# Substitutions in a minibinder against PDC-109

The target was seminal plasma protein PDC-109 from Bos taurus.

Target sequence: DQDEGVSTEPTQDGPAELPEDEECVFPFVYRNRKHFDCTVHGSLFPWCSLDADYVGRWKYCAQRDYAKCVFPFIYGGKKYETCTKIGSMWMSWCSLSPNYDKDRAWKYC

Starting binder sequence: QEPNYDLSEEDFMRLFQILVKQYPELKDLATGAEMNAAMEEAKREFRRYRRRVRRTRSQRRKRRLFRRVRNRALRILRRLLRRVRRRLAQ

A model of the two together, with the target as the first chain:
């Protein structure tokens, strides 16, 4: 009964120029876990949801689909404006949310 | 959807980094040398996989080959984690 609110937004533009690209939504919830990046949870290949609450719309991730650093981010109560090696013995990293202490979402740089 | 089993080395390295995140202790406890060694071992497994997948026509067999190389990467990481934990317990 609520299909009209979902289907109208981009198609209301009416022009037949470019189709809307399906993009990953981060974070998304799948099987009661929140994901801030492409995941292999439940799959052989990295994938992402196209909705914040997974309802069966998904895509395999290409390079451009992986989540980007969020700046600034809070780590250890401090604010970071760039990737850091603090807390890593390998490569530098960044948070995928404004607050790493809360969300623990990160990627290597 | 049907995945592309003919991954580039860049695609595989991205997958490897995703797999590392499953073992959060590695981020701050495994040395750079240990991580580089694990990565190079995983790359060797990936190169073997890539040669085999290129000679394979069956999508079902390609999927099995990919599952194997991913599982080998996970085993490499689990072995590394065990080594790190042993070192730190001493």
């Amino acid at each position: 009964d609520q299909d009209e609110g979902v289907s109208t937004e981009p198609t209301q533009d009416g022009p037949a120029e470019l189709p809307e690209d399906e993009e990953c939504v981060f974070p998304f919830v799948y099987r009661n876990r929140k994901h801030f990046d492409c995941t292999v949870h439940g799959s052989l290949f990295p994938w992402c949801s196209l909705d914040a609450d997974y309802v069966g719309r998904w895509k395999y991730c290409a390079q451009r689909d992986y989540a980007k650093c969020v700046f600034p981010f809070i780590y250890g109560g401090k604010k970071y404006e760039t990737c850091t090696k603090i807390g890593s013995m390998w490569m530098s990293w960044c948070s995928l949310s404004p607050n790493y202490d809360k969300d623990r979402a990160w990627k290597y740089c | 959807q049907e995945p592309n089993y003919d991954l580039s080395e860049e695609d595989f390295m991205r997958l490897f980094q995703i797999l590392v995140k499953q073992y959060p202790e590695l981020k701050d406890l495994a040395t750079g040398a240990e991580m580089n060694a694990a990565m190079e071992e995983a790359k060797r497994e990936f190169r073997r996989y890539r040669r085999r997948v290129r000679r394979t026509r069956s999508q079902r067999r390609k999927r099995r080959l990919f599952r194997r190389v991913r599982n080998r990467a996970l085993r490499i990481l689990r072995r590394l984690l065990r080594r790190v934990r042993r070192r730190l317990a001493q």

Binding was never measured, and all structures and outcomes described here are computed predictions.

## Trial 1: L7->V

The binder was modified through L7->V, and its predicted affinity held steady. L7 sat in the binder's N-terminal loop against target F45, and the smaller valine still reached that ring. Either aliphatic side chain apparently served, and the starting design remained the running best.

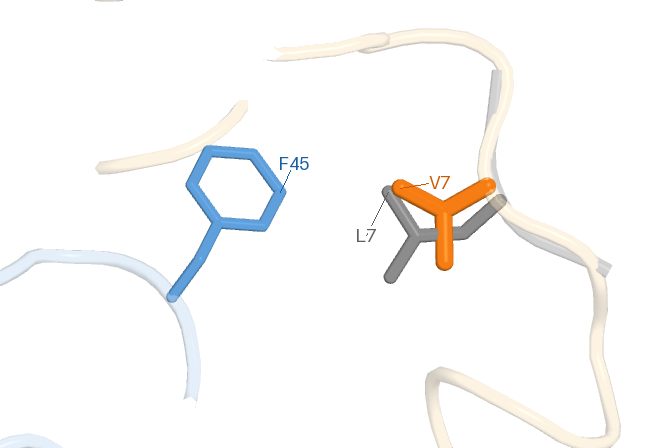
L7->V beside target F45, with the old side chain gray, the new one orange and the target residue blue. Throughout, dashed lines are the polar contacts of just the one model drawn; the text counts only contacts that most of the models share.

## Trial 2: E2->M

The E2->M variant was assessed next, and its modelled binding was on par with that of the running best. Glutamate and methionine at this loop position both only grazed target Y60, which may explain why losing the charge mattered little. The substitution was dropped.

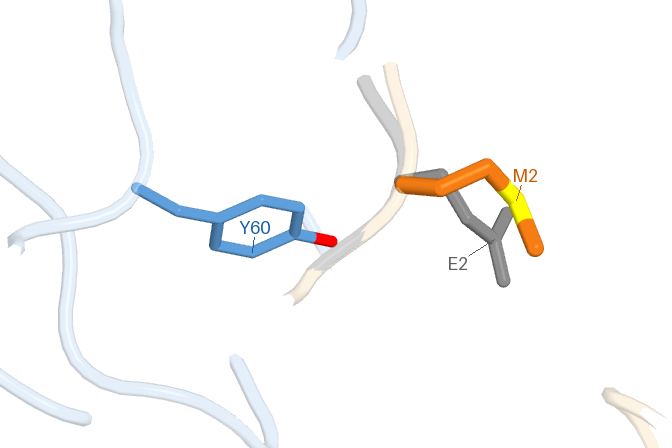
E2->M near target Y60.

## Trial 3: K27->A

With K27->A on the binder, predicted affinity increased slightly. In helix 2, K27 had rested against target W93 and W106, hydrogen-bonded to the backbone of target G87 and shared a backbone hydrogen bond with target M89. Alanine kept only the W106 contact, so the contacts did not explain the gain. This variant became the running best.

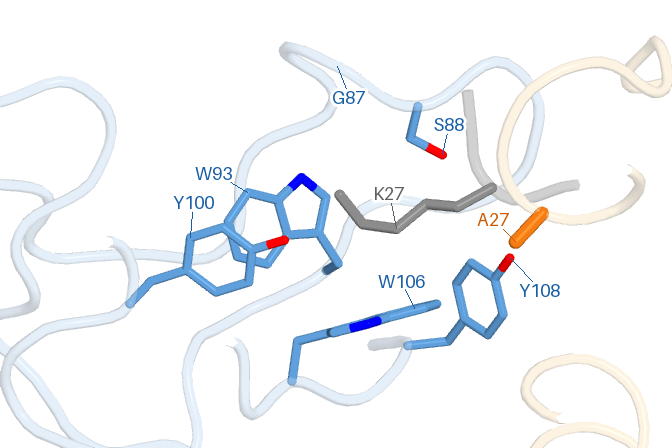
K27->A among target G87, W93, W106 and their neighbours.

## Trial 4: D11->E, R14->A, Q17->N and G32->E

With D11->E, R14->A, Q17->N and G32->E, computed binding stayed put. In binder helix 1, the longer E11 formed hydrogen bonds with target Q63, A14 gave up a salt bridge to target D37, and N17 bonded to the backbone of target Y108.

In helix 3, E32 traded glycine's backbone bond with target M89 for a salt bridge to target K85. The binder also shifted on the target, and gains may have offset losses. The set was not kept.

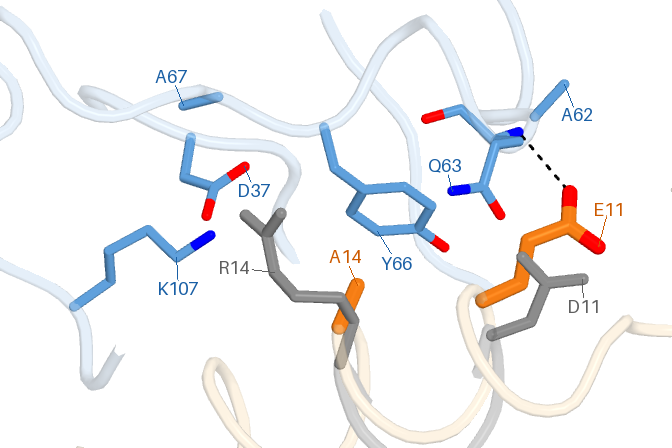
R14->A and D11->E with target residues including D37, Q63 and Y66.

## Trial 5: Q1->V, Q17->L, Q22->M and L29->M

The binder was altered through Q1->V, Q17->L, Q22->M and L29->M, and its predicted affinity fell. Binder Q1 had lain against target W58 and Y60 and bonded to the W58 backbone, whereas valine, whose side chain cannot hydrogen-bond, met target A16 instead. Binder L17 kept target Y108 and added W90, while positions 22 and 29 stayed peripheral. Losing either contacting glutamine could have hurt, but neither change was isolated. All four were discarded.

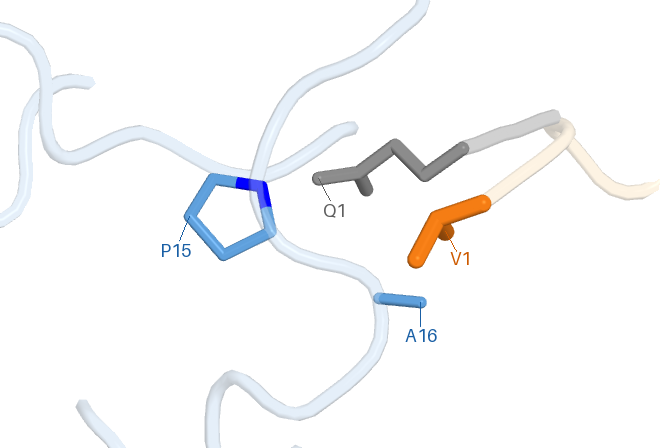
Q1->V near target P15 and A16.

## Trial 6: P3->A, N4->D, R14->A and G32->E

The variant carrying P3->A, N4->D, R14->A and G32->E was predicted to bind more weakly than the running best. In the binder's loop, A3 still met target F45 and Y60, and position 4 remained marginal. Binder A14 lost the salt bridge to target D37, and E32 lost the backbone bond with target M89 without forming a salt bridge. Removing proline may also have loosened the loop, but the causes could not be separated. The running best stood.

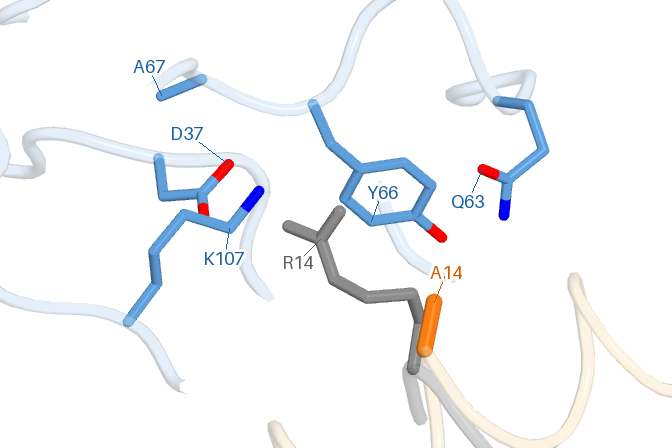
R14->A with target D37, Q63, Y66, A67 and K107.

## Trial 7: Q1->D, E10->T, D28->V and R67->W

With Q1->D, E10->T, D28->V and R67->W on the binder, modelled affinity decreased. Binder D1 lost glutamine's hold on target W58 and Y60, and T10 lost a hydrogen bond to target Q63. Binder position 28 still only brushed target M89, and W67 in helix 4 leaned on target L44 as arginine had. A disengaged N-terminus was again a plausible but unproven cause, and the set was rejected.

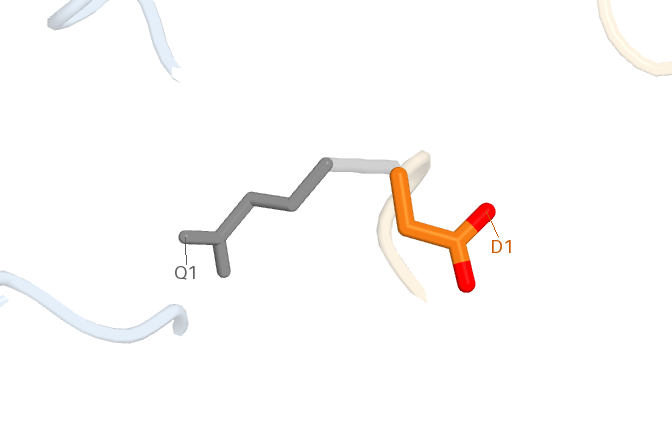
Q1->D, with no target residue near enough to be drawn.

## Trial 8: V84->I

What happened to predicted binding with V84->I was that it stayed level. Neither side chain at this helix 4 position made lasting contact with the target, so the extra carbon presumably had little to offer. Valine was retained.

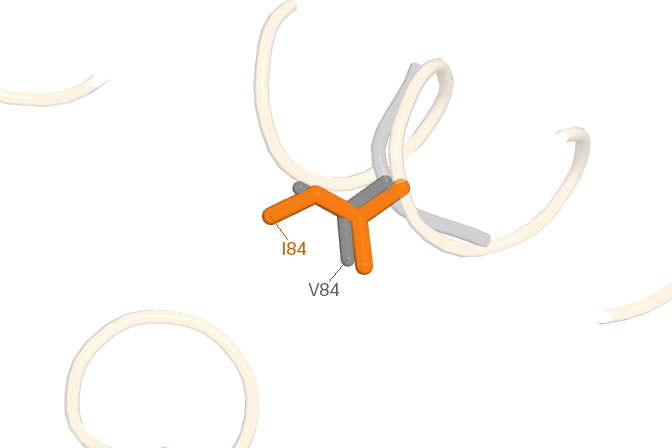
V84->I, with no target residue within drawing range.

## Trial 9: Q17->N

The binder was changed through Q17->N alone, and its expected affinity held steady. The shorter amide lay against target Y108, as glutamine had. Elsewhere, binder R14 lost its salt bridge to target D37 at no evident cost. The running best still carried only K27->A.

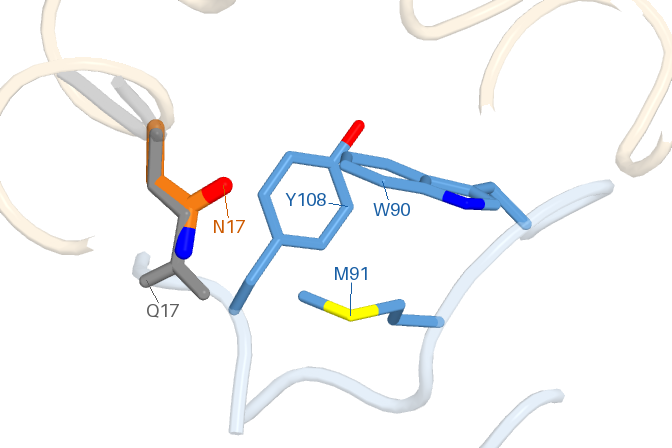
Q17->N with target W90, M91 and Y108.

## Trial 10: R14->A

The R14->A variant was assessed on its own, and its computed binding matched that of the running best. Alanine kept the contact with target Y66 but lost the salt bridge to target D37. It also removed a positive charge from beside target K107, so lost attraction and relieved repulsion may have cancelled. The variant was not adopted.

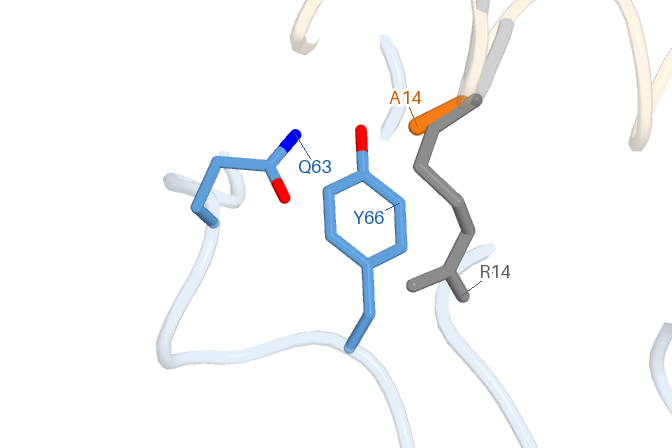
R14->A beside target Q63 and Y66.

## Trial 11: E10->S, R14->A, M39->F and A42->I

With E10->S, R14->A, M39->F and A42->I on the binder, predicted affinity increased slightly. Binder S10 preserved the hydrogen bond to target Q63, and A14 stayed against target Y66. In helix 3, F39 replaced methionine against target W90, while I42 made no consistent target contact.

Elsewhere, binder M13 gained contacts with target W90 and M91, and binder N36 lost its hydrogen bond to W90. An aromatic ring may suit that tryptophan, but M39->F was not tested alone. All four substitutions joined K27->A in the running best.

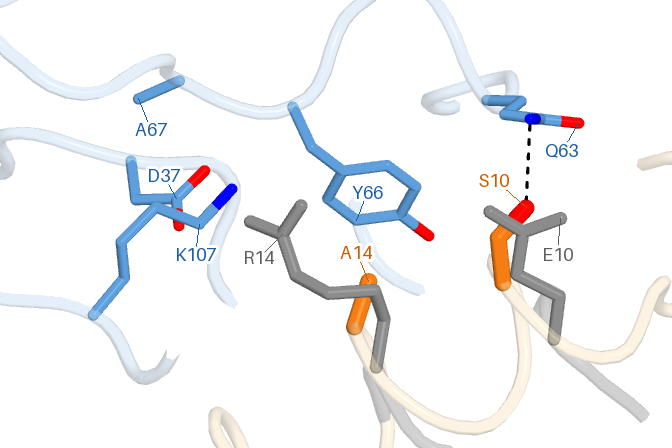
R14->A and E10->S with target residues including D37, Q63 and Y66.

## Trial 12: Q17->N

When Q17->N was made in this new background, modelled binding went up. Both amides touched target K107 and Y108 and hydrogen-bonded to the Y108 backbone, so the local contacts did not explain the gain.

The shorter side chain may have let its neighbours settle: binder F16 gained target Y108 and binder N36 regained its bond to target W90, although binder D11 and M13 lost contacts. Since the same substitution had been neutral in trial 9, its value appeared to depend on its surroundings. It was carried forward.

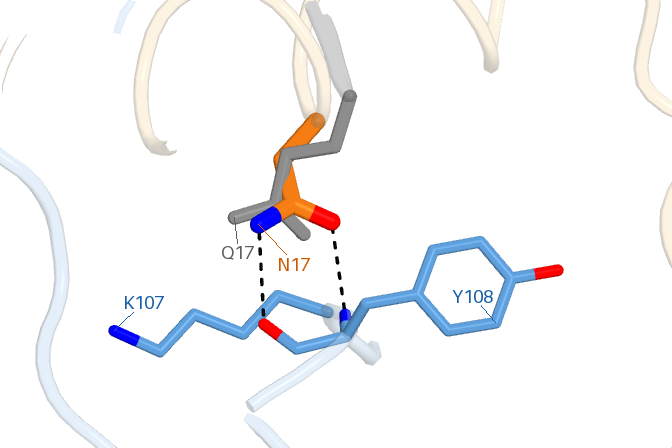
Q17->N beside target K107 and Y108.

## Trial 13: N36->L

The binder was modified through N36->L, and its predicted affinity was essentially unchanged. Leucine in helix 3 could not reproduce asparagine's hydrogen bond to target W90 and scarcely reached that residue. The bond therefore seemed dispensable, and an unlikely sole explanation for the previous gain. The binder kept N36.

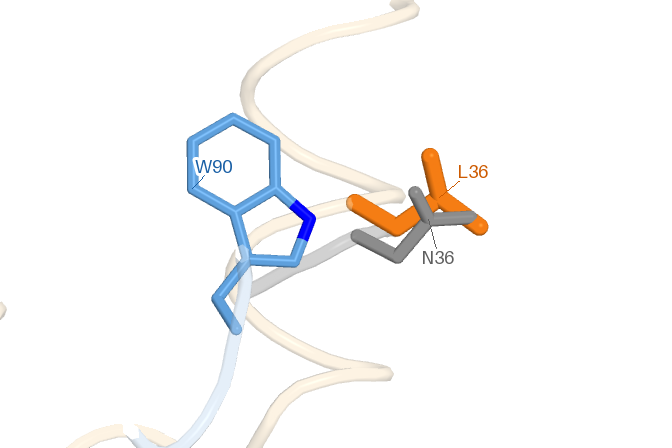
N36->L beside target W90.

## Trial 14: D11->E, A14->N, Y23->F and G32->E

The variant with D11->E, A14->N, Y23->F and G32->E was predicted to bind about as well as the running best. Binder E11 and N14 both added hydrogen bonds to target Q63, while binder E32 lost the backbone bond with target M89. Position 23, in a binder loop, stayed off the interface. New polar bonds often gain little because they replace bonds to water, which may have applied here. None of the four was kept.

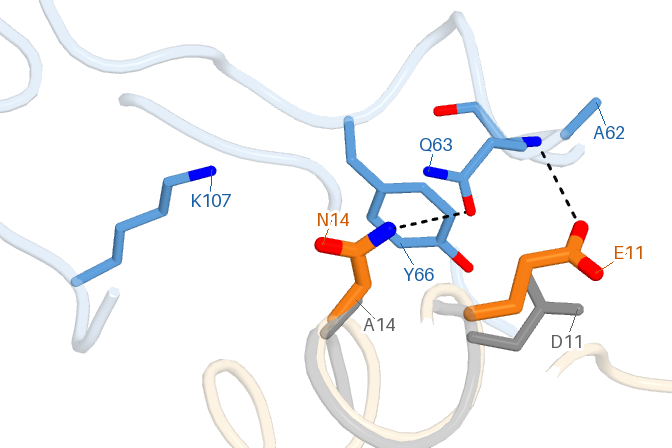
D11->E and A14->N with target A62, Q63, Y66 and K107.

## Trial 15: Q1->M, S10->T, M13->I and K21->M

With Q1->M, S10->T, M13->I and K21->M on the binder, computed affinity matched the running best. Binder M1 stayed against target W58 and Y60, T10 against target Q63 and M21 against target W106, although each lost a hydrogen bond. Binder I13 no longer held target M91.

Unlike valine and aspartate, methionine preserved the aromatic contacts at position 1, suggesting that reach mattered more there than an amide. The running best was unchanged.

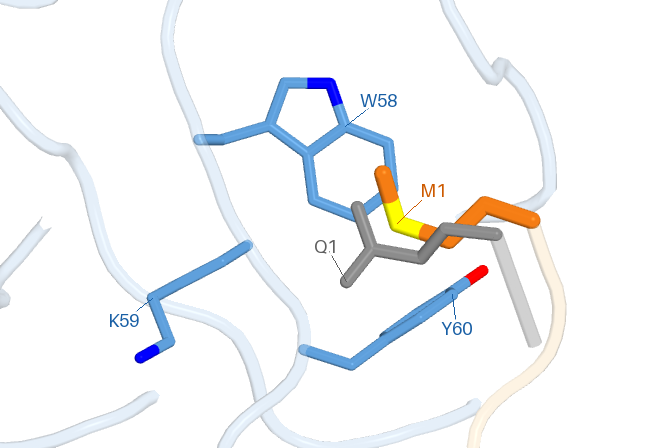
Q1->M with target W58, K59 and Y60.

## Trial 16: N17->L

What happened to predicted binding with N17->L was that it went down sharply. Leucine lay against target W90 and Y108, but lost asparagine's contact with target K107 and its hydrogen bond to the Y108 backbone. Farther away, binder Y5 left target F45, and binder Q1 and S10 lost hydrogen bonds.

Because the two side chains are similar in size, the result suggested that this site needed a polar partner for the target's backbone, perhaps to seat the wider interface. The binder kept N17.

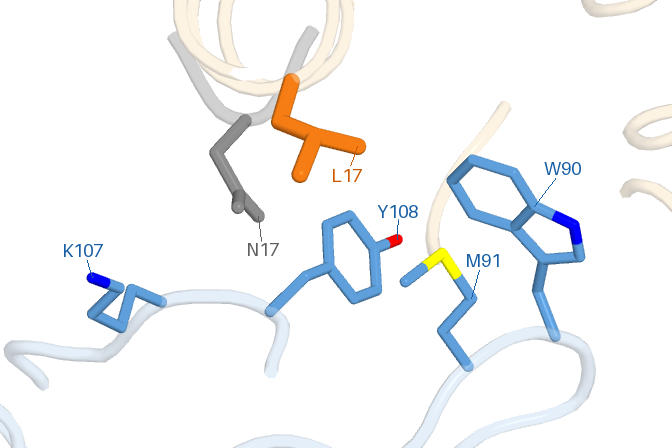
N17->L with target W90, M91, K107 and Y108.

## Trial 17: R61->E

The binder was altered through R61->E, and its modelled affinity held steady. Neither residue at this helix 4 position engaged the target consistently, which probably explained why a charge reversal was tolerated. It was not carried forward.

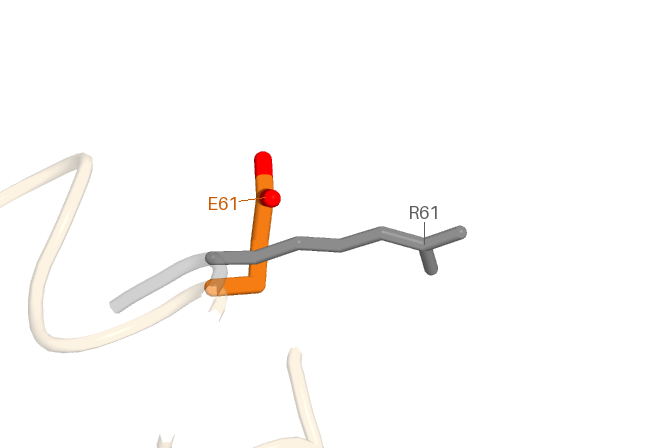
R61->E, with no target residue close enough to appear.

## The final design

The overall best came from trial 12 and carried E10->S, R14->A, Q17->N, K27->A, M39->F and A42->I. It was predicted to bind far better than the starting design, and its interface was modelled with confidence.

Final binder sequence: QEPNYDLSESDFMALFNILVKQYPELADLATGAEMNAAFEEIKREFRRYRRRVRRTRSQRRKRRLFRRVRNRALRILRRLLRRVRRRLAQ

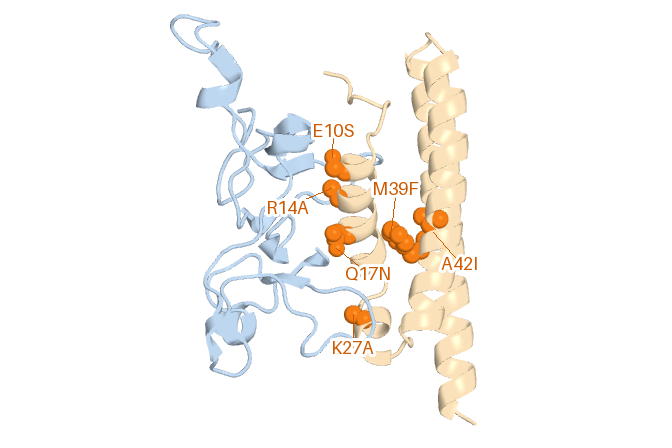
The final complex, with the target pale blue, the binder pale orange and the side chains that differ from the start as orange spheres.

## What this target wants from a binder

The predictions most clearly favored an amide at binder position 17, bonded to the backbone of target Y108. Asparagine surpassed glutamine only once S10, A14, F39 and I42 were present in the binder, a group that helped slightly as a whole. On the same aromatic region, binder F16, M35 and F39 covered target W90, while binder K21 and A27 met target W106. Alanine was slightly preferred to lysine at position 27.

A second, largely hydrophobic patch also carried the modelled interface. Binder P3, Y5, L7 and F66 surrounded target F45, binder L15 and I18 met target P46, and the helix 4 arginines R63, R67 and R70 lined target L44. Most of these positions were never varied, so their preferences remained inferred. At binder position 1, the predictions appeared to favor a long side chain, glutamine or methionine, that reached target W58 and Y60.

The main substitution to avoid was leucine at binder position 17. Valine or aspartate at position 1 and alanine at position 3 were also suspect, though only as members of groups predicted to weaken binding. Variants that added hydrogen bonds to target Q63 through binder E11 brought no predicted benefit, nor did single substitutions at or beyond the edge of the interface.